# Reading an antibody interface with a HypC-family chaperone

The starting design is an antibody Fv that sits along a helical stretch of its target, a HypC/HybG/HupF family hydrogenase formation chaperone from Bacillota. Every structure and outcome here is computed, and none comes from an experiment.

Target: MCLGVPGKILQIMEHGVARVDVDGNQTDISIKLTPEVELGQFVLIHAGFAMEIIDQEVAEETMYLLKELLQYEE

Starting design: VH: EVTLKESGPALVKPTQTLTLTCTFSGFSLSTSIYKFGWIRQPPGKALEWLANIYFVDVKIYNPSLKNRLTISKDTSKNQVVLTMTNMDPVDTATYYCARSTRKGINVWGQGTMVTVSS VL: DIQMTQSPSSLSASVGDRVTITCLASEDIDNYLAWYQQKPGKAPKLLIYAADRLQSGVPSRFSGSGSGTDYTLTISSLQPEDFATYYCQQYYNLPWTFGGGTKVEIK

Predicted starting complex, target first:
């Protein structure tokens, strides 16, 4: 089971879509599972969906952990 | 307040297996996204990182000791356990458990001194 | 593995002195550098992380600087409670590695 990927909401778009920043890269995801999310908030992303709204501290820590694990994945 | 406390034997004979337990208080291991691990310090020498365990049960070991180390966690007891096989007098050190984040190793246990001798 | 070379290994100083300790990494560690203070019989205490960020509760007389491979811990005005051993640590790559330590002693 993969960790969720943290992202920052950059833009709320039509049809339950948001543009997010993931470690400096932009991508579009569904926010249909977290429709209350607001611009500038952080989410955990899995399978193209925002699954949970998280605070910035959790997002930054999760990104750090993901980068570390990718270096040493076996 | 978050605290960590090491427990285990103070004296171990050469070739024996060392088992150290770290008990956490002030937070739940089952809901933590931080990494936990072990660091040792031989008397008068530098600190040496041993192992980390992640909340997703990924385990990473110092390559120089990989064949001798096992790290595990018991979330129901709020504990992390280190096992080190084939102990030798050179392994005499204070052993610390630790919690780390992207901001470094920010919580240390008090340490437990382990002496390996006949 | 990234080697951390810390200097000096010891120094003597008086209360009020400015103290500077250096740490050299064998390769660029991109500011993933921490400084720890350790008193005899006690666990290390985090002082500085990310090369120049002060840990909460640490007095402002402690500061960190540097980039790339060269890093410095500075104590602007040494106090009696600052006599201890100081360690740098890189956390850029595993295995994490520490400097050999700098013992700061009363003159």
């Amino acid at each position: 089971m993969c960790l969720g990927v943290p992202g920052k909401i950059l833009q709320i778009m039509e049809h339950g879509v948001a543009r997010v920043d993931v470690d400096g890269n932009q991508t579009d995801i569904s926010i249909k599972l977290t429709p209350e999310v607001e611009l500038g908030q952080f989410v955990l992303i899995h399978a193209g969906f925002a699954m949970e709204i998280i605070d910035q501290e959790v997002a930054e820590e999760t990104m750090y952990l993901l980068k570390e694990l990718l270096q040493y994945e076996e | 307040e978050v605290t960590l406390k090491e427990s285990g034997p103070a004296l171990v004979k050469p070739t024996q297996t060392l088992t150290l337990t770290c008990t956490f208080s002030g937070f739940s291991l089952s809901t933590s996204i931080y990494k936990f691990g072990w660091i040792r310090q031989p008397p008068g020498k530098a600190l040496e990182w041993l192992a980390n365990i992640y909340f997703v049960d990924v385990k990473i070991y110092n390559p120089s000791l990989k064949n001798r180390l096992t790290i595990s966690k018991d979330t129901s007891k709020n504990q992390v356990v280190l096992t080190m096989t084939n102990m030798d007098p050179v392994d005499t050190a204070t052993y610390y458990c630790a919690r780390s984040t992207r901001k470094g190793i920010n919580v240390w246990g008090q340490g437990t001194m382990v002496t390996v001798s006949s | 593995d990234i080697q951390m070379t810390q200097s000096p290994s010891s120094l003597s100083a008086s209360v009020g002195d400015r103290v500077t300790i250096t740490c050299l990494a064998s390769e660029d560690i991109d500011n993933y550098l921490a400084w720890y203070q350790q008193k005899p019989g006690k666990a290390p205490k985090l002082l500085i992380y990310a090369a120049d960020r002060l840990q909460s509760g640490v007095p402002s007389r402690f500061s960190g600087s540097g980039s790339g491979t060269d890093y410095t811990l500075t104590i602007s005005s040494l106090q009696p409670e600052d006599f201890a051993t100081y360690y740098c640590q890189q956390y850029y790559n595993l295995p994490w590695t520490f400097g050999g330590g700098t013992k700061v002693e009363i003159k």

Binder residues carry HC (heavy chain) or LC (light chain); unprefixed residues are the target's. Numbering is sequential along each chain, not by an antibody scheme.

HC Arg102 and HC Lys103 face an acidic patch formed by Glu57, Glu60 and Glu61, while HC Lys35 pairs with Glu68. HC Ile33 rests on Val58 and Glu61, and the second heavy-chain loop, CDR-H2, covers Leu3, Leu65 and Leu69. Each candidate is compared with its parent, the best design so far.

## HC p.Tyr54Val / LC p.Asn93Tyr

Problem: HC Tyr54 lies against Leu65, Glu68 and Leu69 and hydrogen-bonds to Glu68; LC Asn93 grazes Gln71. Should we worry about replacing them?

Solution: No, predicted binding seems about the same, and the parent stays. The valine keeps only Leu65, and HC Lys103 loses Glu57. However, HC Ile60 reaches Leu69 and LC Trp96 hydrogen-bonds to Glu68, which may compensate.

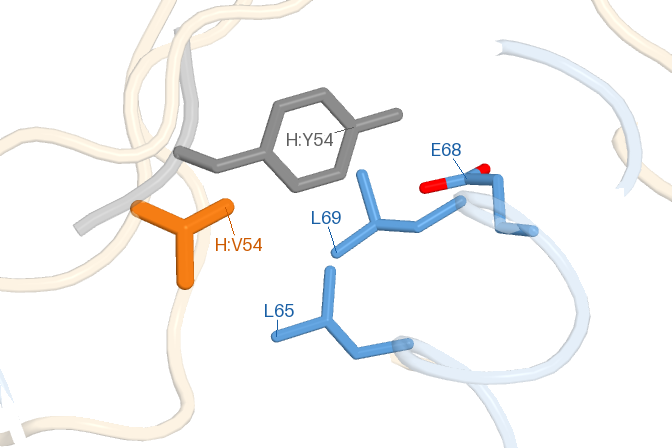
HC p.Tyr54Val beside Leu65, Glu68 and Leu69, with the old side chain gray, the new one orange and target residues blue. These views use one predicted model apiece and draw its polar contacts as dashes; the text goes by what most predictions agree on, which may be fewer bonds.

## HC p.Ile33Met / HC p.Thr101Val

Problem: HC Ile33 touches Val58 and Glu61, and HC Thr101 also meets Glu61. Are these replacements good or bad for binding?

Solution: Bad, by prediction. The candidate has no reliably modelled placement, so contacts cannot explain the loss.

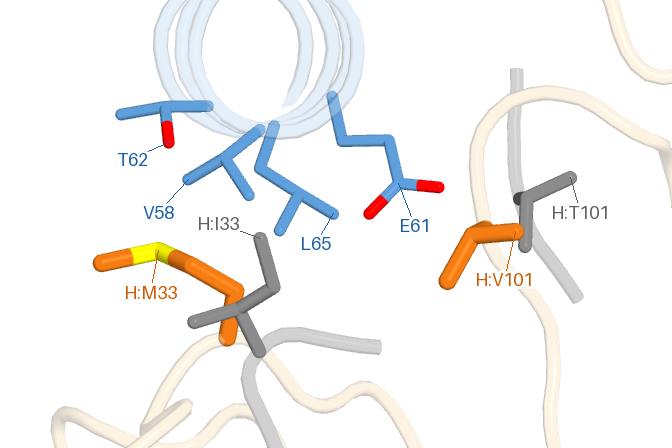
HC p.Ile33Met / HC p.Thr101Val with Val58, Glu61, Thr62 and Leu65.

## HC p.Ile33Leu / HC p.Tyr54Ile / LC p.Leu94Ile

Problem: Imagine changing HC Ile33 on Val58 and Glu61, HC Tyr54 on Leu65, Glu68 and Leu69, and LC Leu94 on Glu68. How would affinity compare?

Solution: Predicted affinity is lower than the parent's. The binding geometry is uncertain, and no single replacement can be blamed.

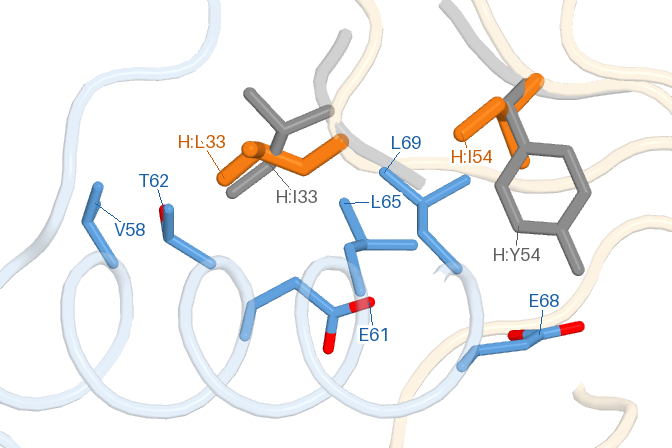
HC p.Ile33Leu / HC p.Tyr54Ile with Val58, Glu61, Leu65, Glu68 and Leu69.

## HC p.Tyr34Phe / LC p.Asn93Lys

Problem: HC Tyr34 has no lasting target contact, and LC Asn93 only brushes Gln71. Is there cause for concern?

Solution: No, binding is predicted to improve, and this candidate becomes the parent. The phenylalanine still makes no steady contact and the lysine merely brushes Gln71, so the contacts leave the gain unexplained.

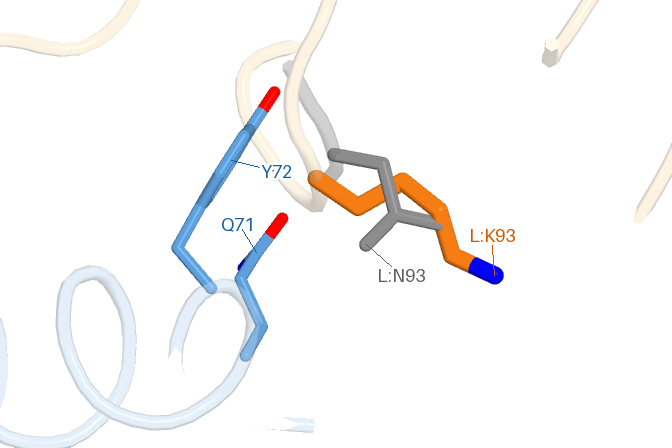
LC p.Asn93Lys with Gln71 and Tyr72.

## HC p.Val56Ile / LC p.Trp96Ile

Problem: HC Val56 rests on Leu3, while LC Trp96 skims Tyr64 and Glu68. Is this pair good or bad for binding?

Solution: Good, in the model, and both replacements carry forward. HC Ile56 keeps Leu3, LC Ile96 makes no steady contact, and HC Lys35 now packs against Glu68. A slightly larger aliphatic group may suit Leu3, though neither replacement is tested alone.

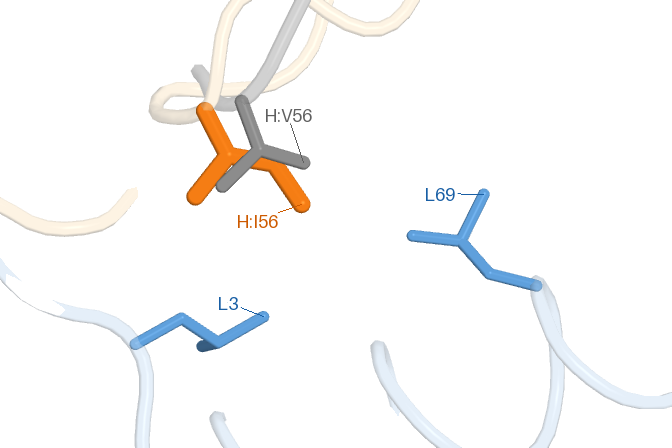
HC p.Val56Ile with Leu3 and Leu69.

## HC p.Arg102Val / LC p.Tyr91Leu

Problem: HC Arg102 forms salt bridges with Glu57, Glu60 and Glu61 and, like LC Tyr91, leans on Tyr64. With both replaced, how would affinity compare?

Solution: It is predicted to be far lower. The valine keeps a backbone hydrogen bond to Glu61 and touches Glu61 and Tyr64; the leucine's backbone bonds to Tyr64. HC Lys35 loses contacts too, but the likeliest cost is removing positive charge from the acidic patch.

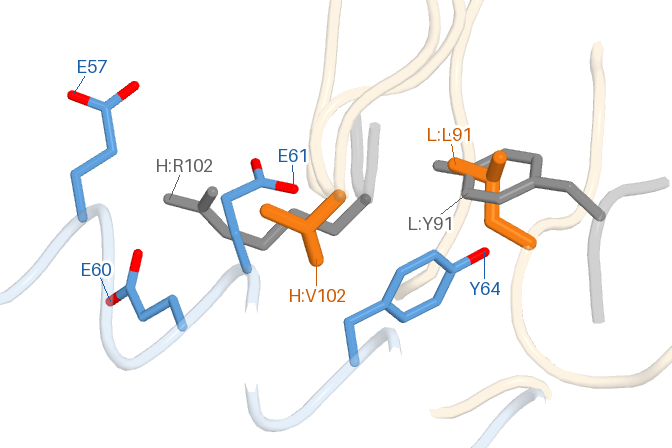
HC p.Arg102Val / LC p.Tyr91Leu with Glu57, Glu60, Glu61 and Tyr64.

## HC p.Thr31Ala / HC p.Thr101Phe / HC p.Gly104Pro

Problem: Of these residues, only HC Thr101 steadily touches the target, at Glu61. Should we worry about binding?

Solution: Yes, it is predicted to worsen greatly, and no dependable complex emerges. A bulky ring or a rigid proline might distort CDR-H3, but there are no contacts to check that against.

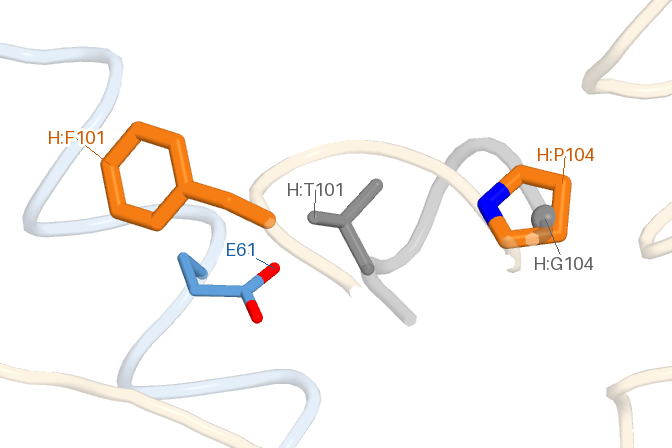
HC p.Thr101Phe / HC p.Gly104Pro with Glu61.

## HC p.Phe55Tyr / HC p.Val58Ala / HC p.Asn106Gly

Problem: HC Phe55 contacts Met1, Leu3 and Leu65, HC Val58 scarcely reaches Leu69, and HC Asn106 has no steady partner. Good or bad for binding?

Solution: Good, by a large predicted margin, and this is the new parent. The tyrosine keeps only Leu65, while HC Ala58 and HC Ile56 both settle onto Leu69. The smaller alanine may let the loop sit closer, although credit belongs to the set as a whole.

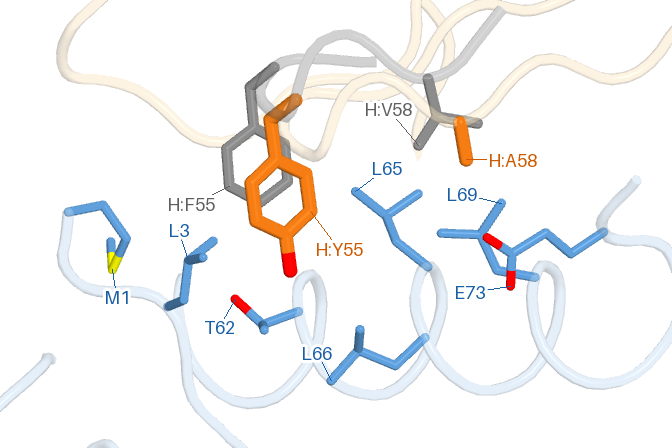
HC p.Phe55Tyr / HC p.Val58Ala with Met1, Leu3, Leu65 and Leu69.

## HC p.Ala58Tyr / HC p.Thr101His

Problem: Imagine rings in place of HC Ala58, on Leu69, and HC Thr101, on Glu61. How would affinity compare?

Solution: Computed affinity is lower. Both contacts survive, and the histidine adds hydrogen bonds to Glu57 and Glu61. Yet HC Lys103 loses its Glu57 salt bridge and HC Ile33 loses Thr62, suggesting that the added bulk displaces useful neighbours.

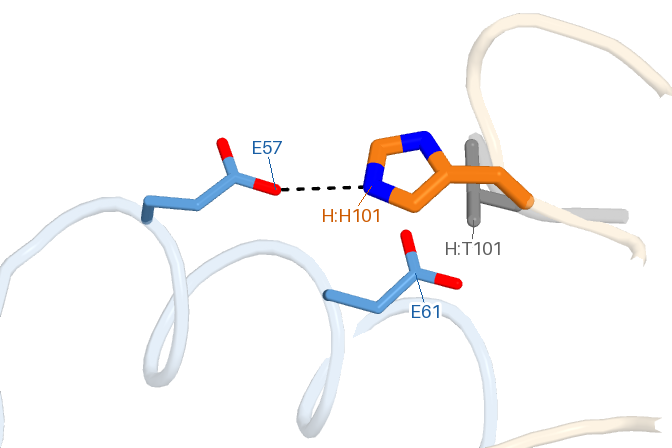
HC p.Thr101His with Glu57 and Glu61.

## HC p.Lys35Trp / HC p.Tyr54Met / HC p.Arg102His

Problem: HC Lys35 and HC Tyr54 engage Leu65 and Glu68, and HC Arg102 bridges the acidic patch. Should these replacements concern us?

Solution: Yes, predicted binding is much worse, with no trustworthy placement. Losing positive charge opposite both acidic sites is a plausible but unconfirmed reason.

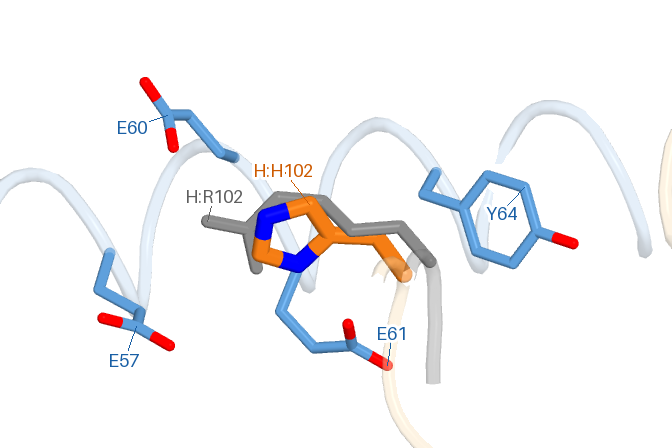
HC p.Arg102His with Glu57, Glu60, Glu61 and Tyr64.

## HC p.Ile33Asn / HC p.Lys59Gln / HC p.Lys103Asn

Problem: HC Ile33 now nestles among Met1, Val58, Glu61 and Thr62. HC Lys103 pairs with Glu57, and HC Lys59 has no steady contact. Good or bad?

Solution: Bad for modelled binding. HC Asn33 touches Glu61 and hydrogen-bonds to Thr62 and the Val58 backbone, while the other new residues find no partner. The new bonds apparently do not repay the lost nonpolar packing and salt bridge.

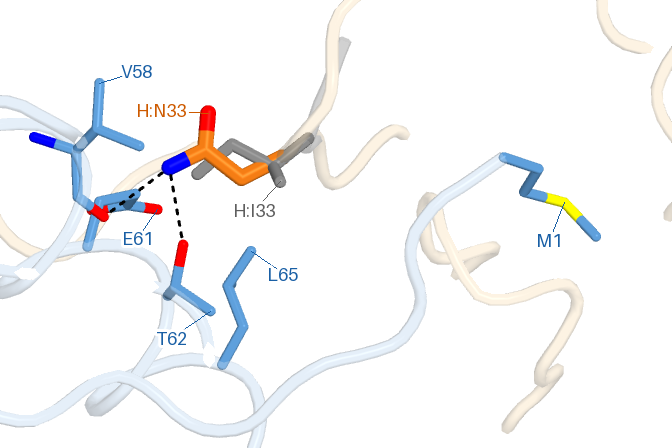
HC p.Ile33Asn with Met1, Val58, Glu61 and Thr62.

## HC p.Ile33Tyr / HC p.Phe34Tyr / LC p.Tyr91Asn

Problem: HC Ile33 fills that same niche, HC Phe34 grazes Leu65, and LC Tyr91 grazes Tyr64. How would this candidate's affinity compare?

Solution: It is expected to be far lower. HC Tyr33 keeps only Val58 and Glu61, HC Tyr34 has no steady contact, and HC Ile56 loses Leu69. Poorer packing probably outweighs new hydrogen bonds from LC Asn91 to Tyr64 and from the LC Leu94 backbone to Gln71.

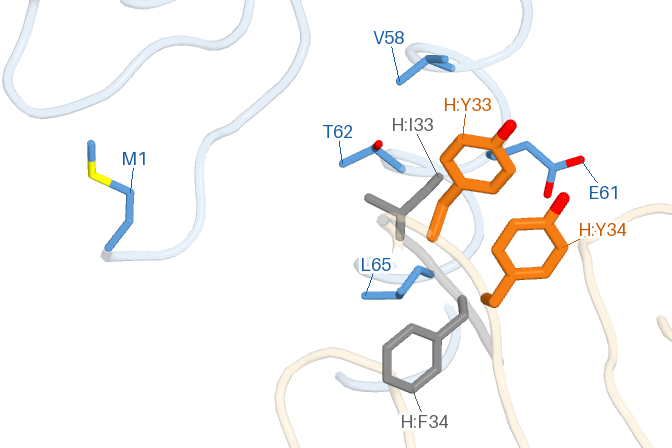
HC p.Ile33Tyr / HC p.Phe34Tyr with Met1, Val58, Glu61, Thr62 and Leu65.

## HC p.Ile33His / HC p.Phe34Leu / HC p.Lys103His

Problem: These replace HC Ile33 in its niche, HC Phe34 near Leu65 and HC Lys103 at Glu57. Should we be worried?

Solution: Yes, predicted binding falls sharply. HC His33 holds only Val58, the other new residues lack steady contacts, and HC Ile56 leaves Leu69. New light-chain contacts with Gln71 seem a poor exchange for the packing and salt bridge.

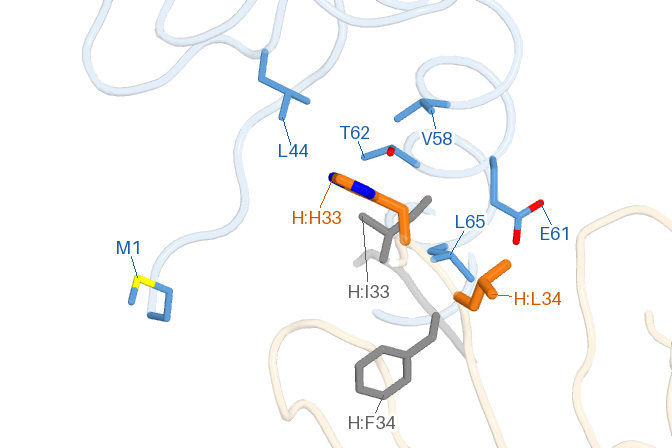
HC p.Ile33His / HC p.Phe34Leu with Met1, Val58, Glu61, Thr62 and Leu65.

## HC p.Ile33Gln / LC p.Lys93Glu

Problem: HC Ile33 spans Met1, Val58, Glu61 and Thr62; LC Lys93 has no stable contact. Good or bad for binding?

Solution: Bad, as computed. The glutamine retains only Glu61, and the glutamate just reaches Tyr72. Reduced packing may be responsible, as may added negative charge near an acidic target.

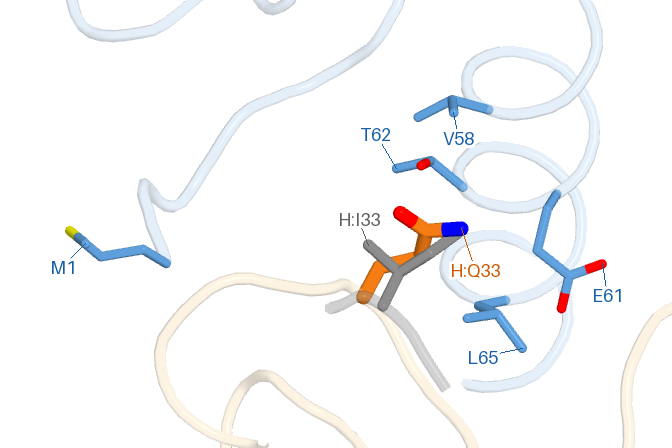
HC p.Ile33Gln with Met1, Val58, Glu61 and Thr62.

## HC p.Ile33Tyr / HC p.Arg102Val

Problem: Imagine altering only HC Ile33 in its niche and HC Arg102 at the acidic patch. Where would affinity stand?

Solution: Far below the parent's, by prediction. The tyrosine touches only Val58, and the valine meets Glu61 and Tyr64 without salt bridges. Packing on Leu65 and Leu69 also thins, which new light-chain backbone bonds to Tyr64 and Gln71 apparently cannot offset.

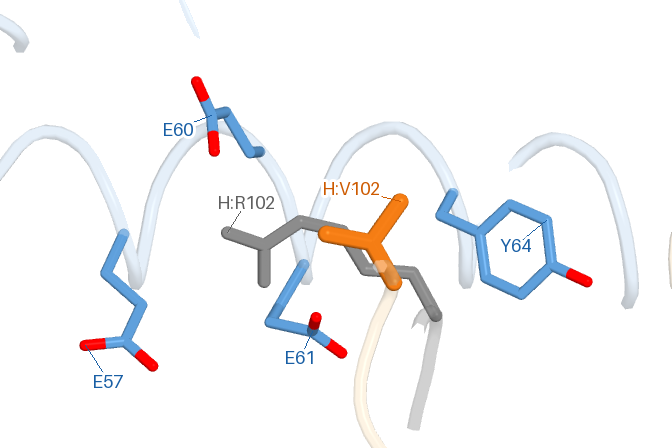
HC p.Arg102Val with Glu57, Glu60, Glu61 and Tyr64.

## HC p.Ile33Val / HC p.Thr101Leu

Problem: HC Ile33 touches Met1, Val58 and Thr62 and shares Glu61 with HC Thr101. Is there reason to worry here?

Solution: Yes, binding is predicted to be much weaker. The valine reaches only Thr62, while the leucine stays on Glu61, which HC Arg102 now also packs against. Valine may underfill the niche, but the leucine could contribute too.

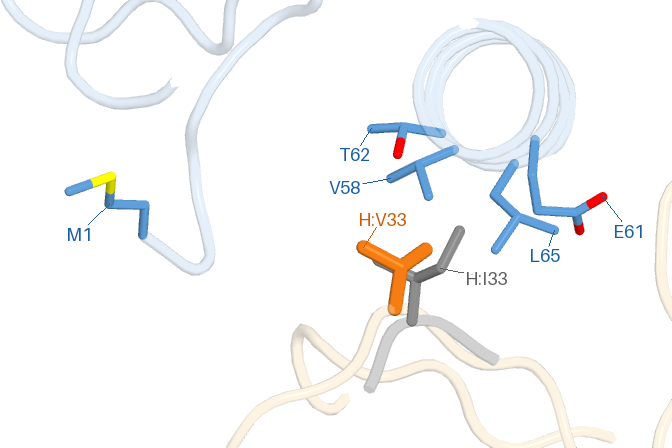
HC p.Ile33Val with Met1, Val58, Glu61 and Thr62.

## The resulting design and what the target favors

The best design carries HC p.Tyr34Phe / HC p.Phe55Tyr / HC p.Val56Ile / HC p.Val58Ala / HC p.Asn106Gly / LC p.Asn93Lys / LC p.Trp96Ile. It is predicted to bind far better than the start, with a confidently modelled interface.

Final design: VH: EVTLKESGPALVKPTQTLTLTCTFSGFSLSTSIFKFGWIRQPPGKALEWLANIYYIDAKIYNPSLKNRLTISKDTSKNQVVLTMTNMDPVDTATYYCARSTRKGIGVWGQGTMVTVSS VL: DIQMTQSPSSLSASVGDRVTITCLASEDIDNYLAWYQQKPGKAPKLLIYAADRLQSGVPSRFSGSGSGTDYTLTISSLQPEDFATYYCQQYYKLPITFGGGTKVEIK

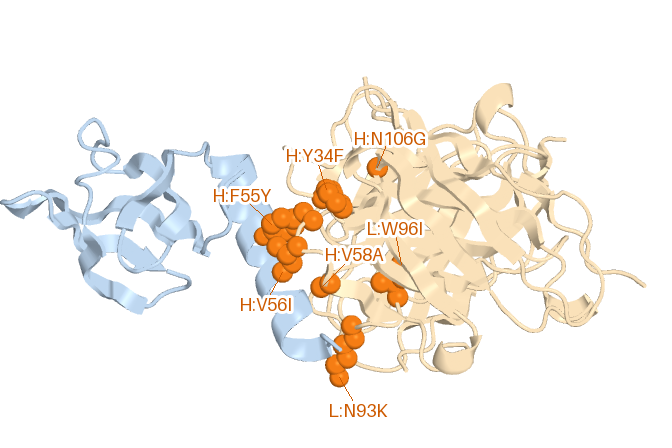
The whole final complex, with the target pale blue, the binder pale orange and side chains that differ from the start as orange spheres.

The predictions favor positive charge opposite the target's glutamates: HC Arg102 at Glu57, Glu60 and Glu61, HC Lys103 at Glu57, and HC Lys35 at Glu68. They also favor nonpolar cover for its leucines, with the rings of HC Tyr54 and HC Tyr55 on Leu65, aliphatic HC Ile56 on Leu3 and Leu69, and small HC Ala58 on Leu69.

They support keeping HC Ile33, whose shape appears to fit among Met1, Val58, Glu61 and Thr62, and compact HC Thr101 beside Glu61. Every candidate that replaces either fares worse, though always with other replacements present. Above all, they argue against stripping positive charge from CDR-H3, crowding that loop, or trading snug packing and salt bridges for extra hydrogen bonds.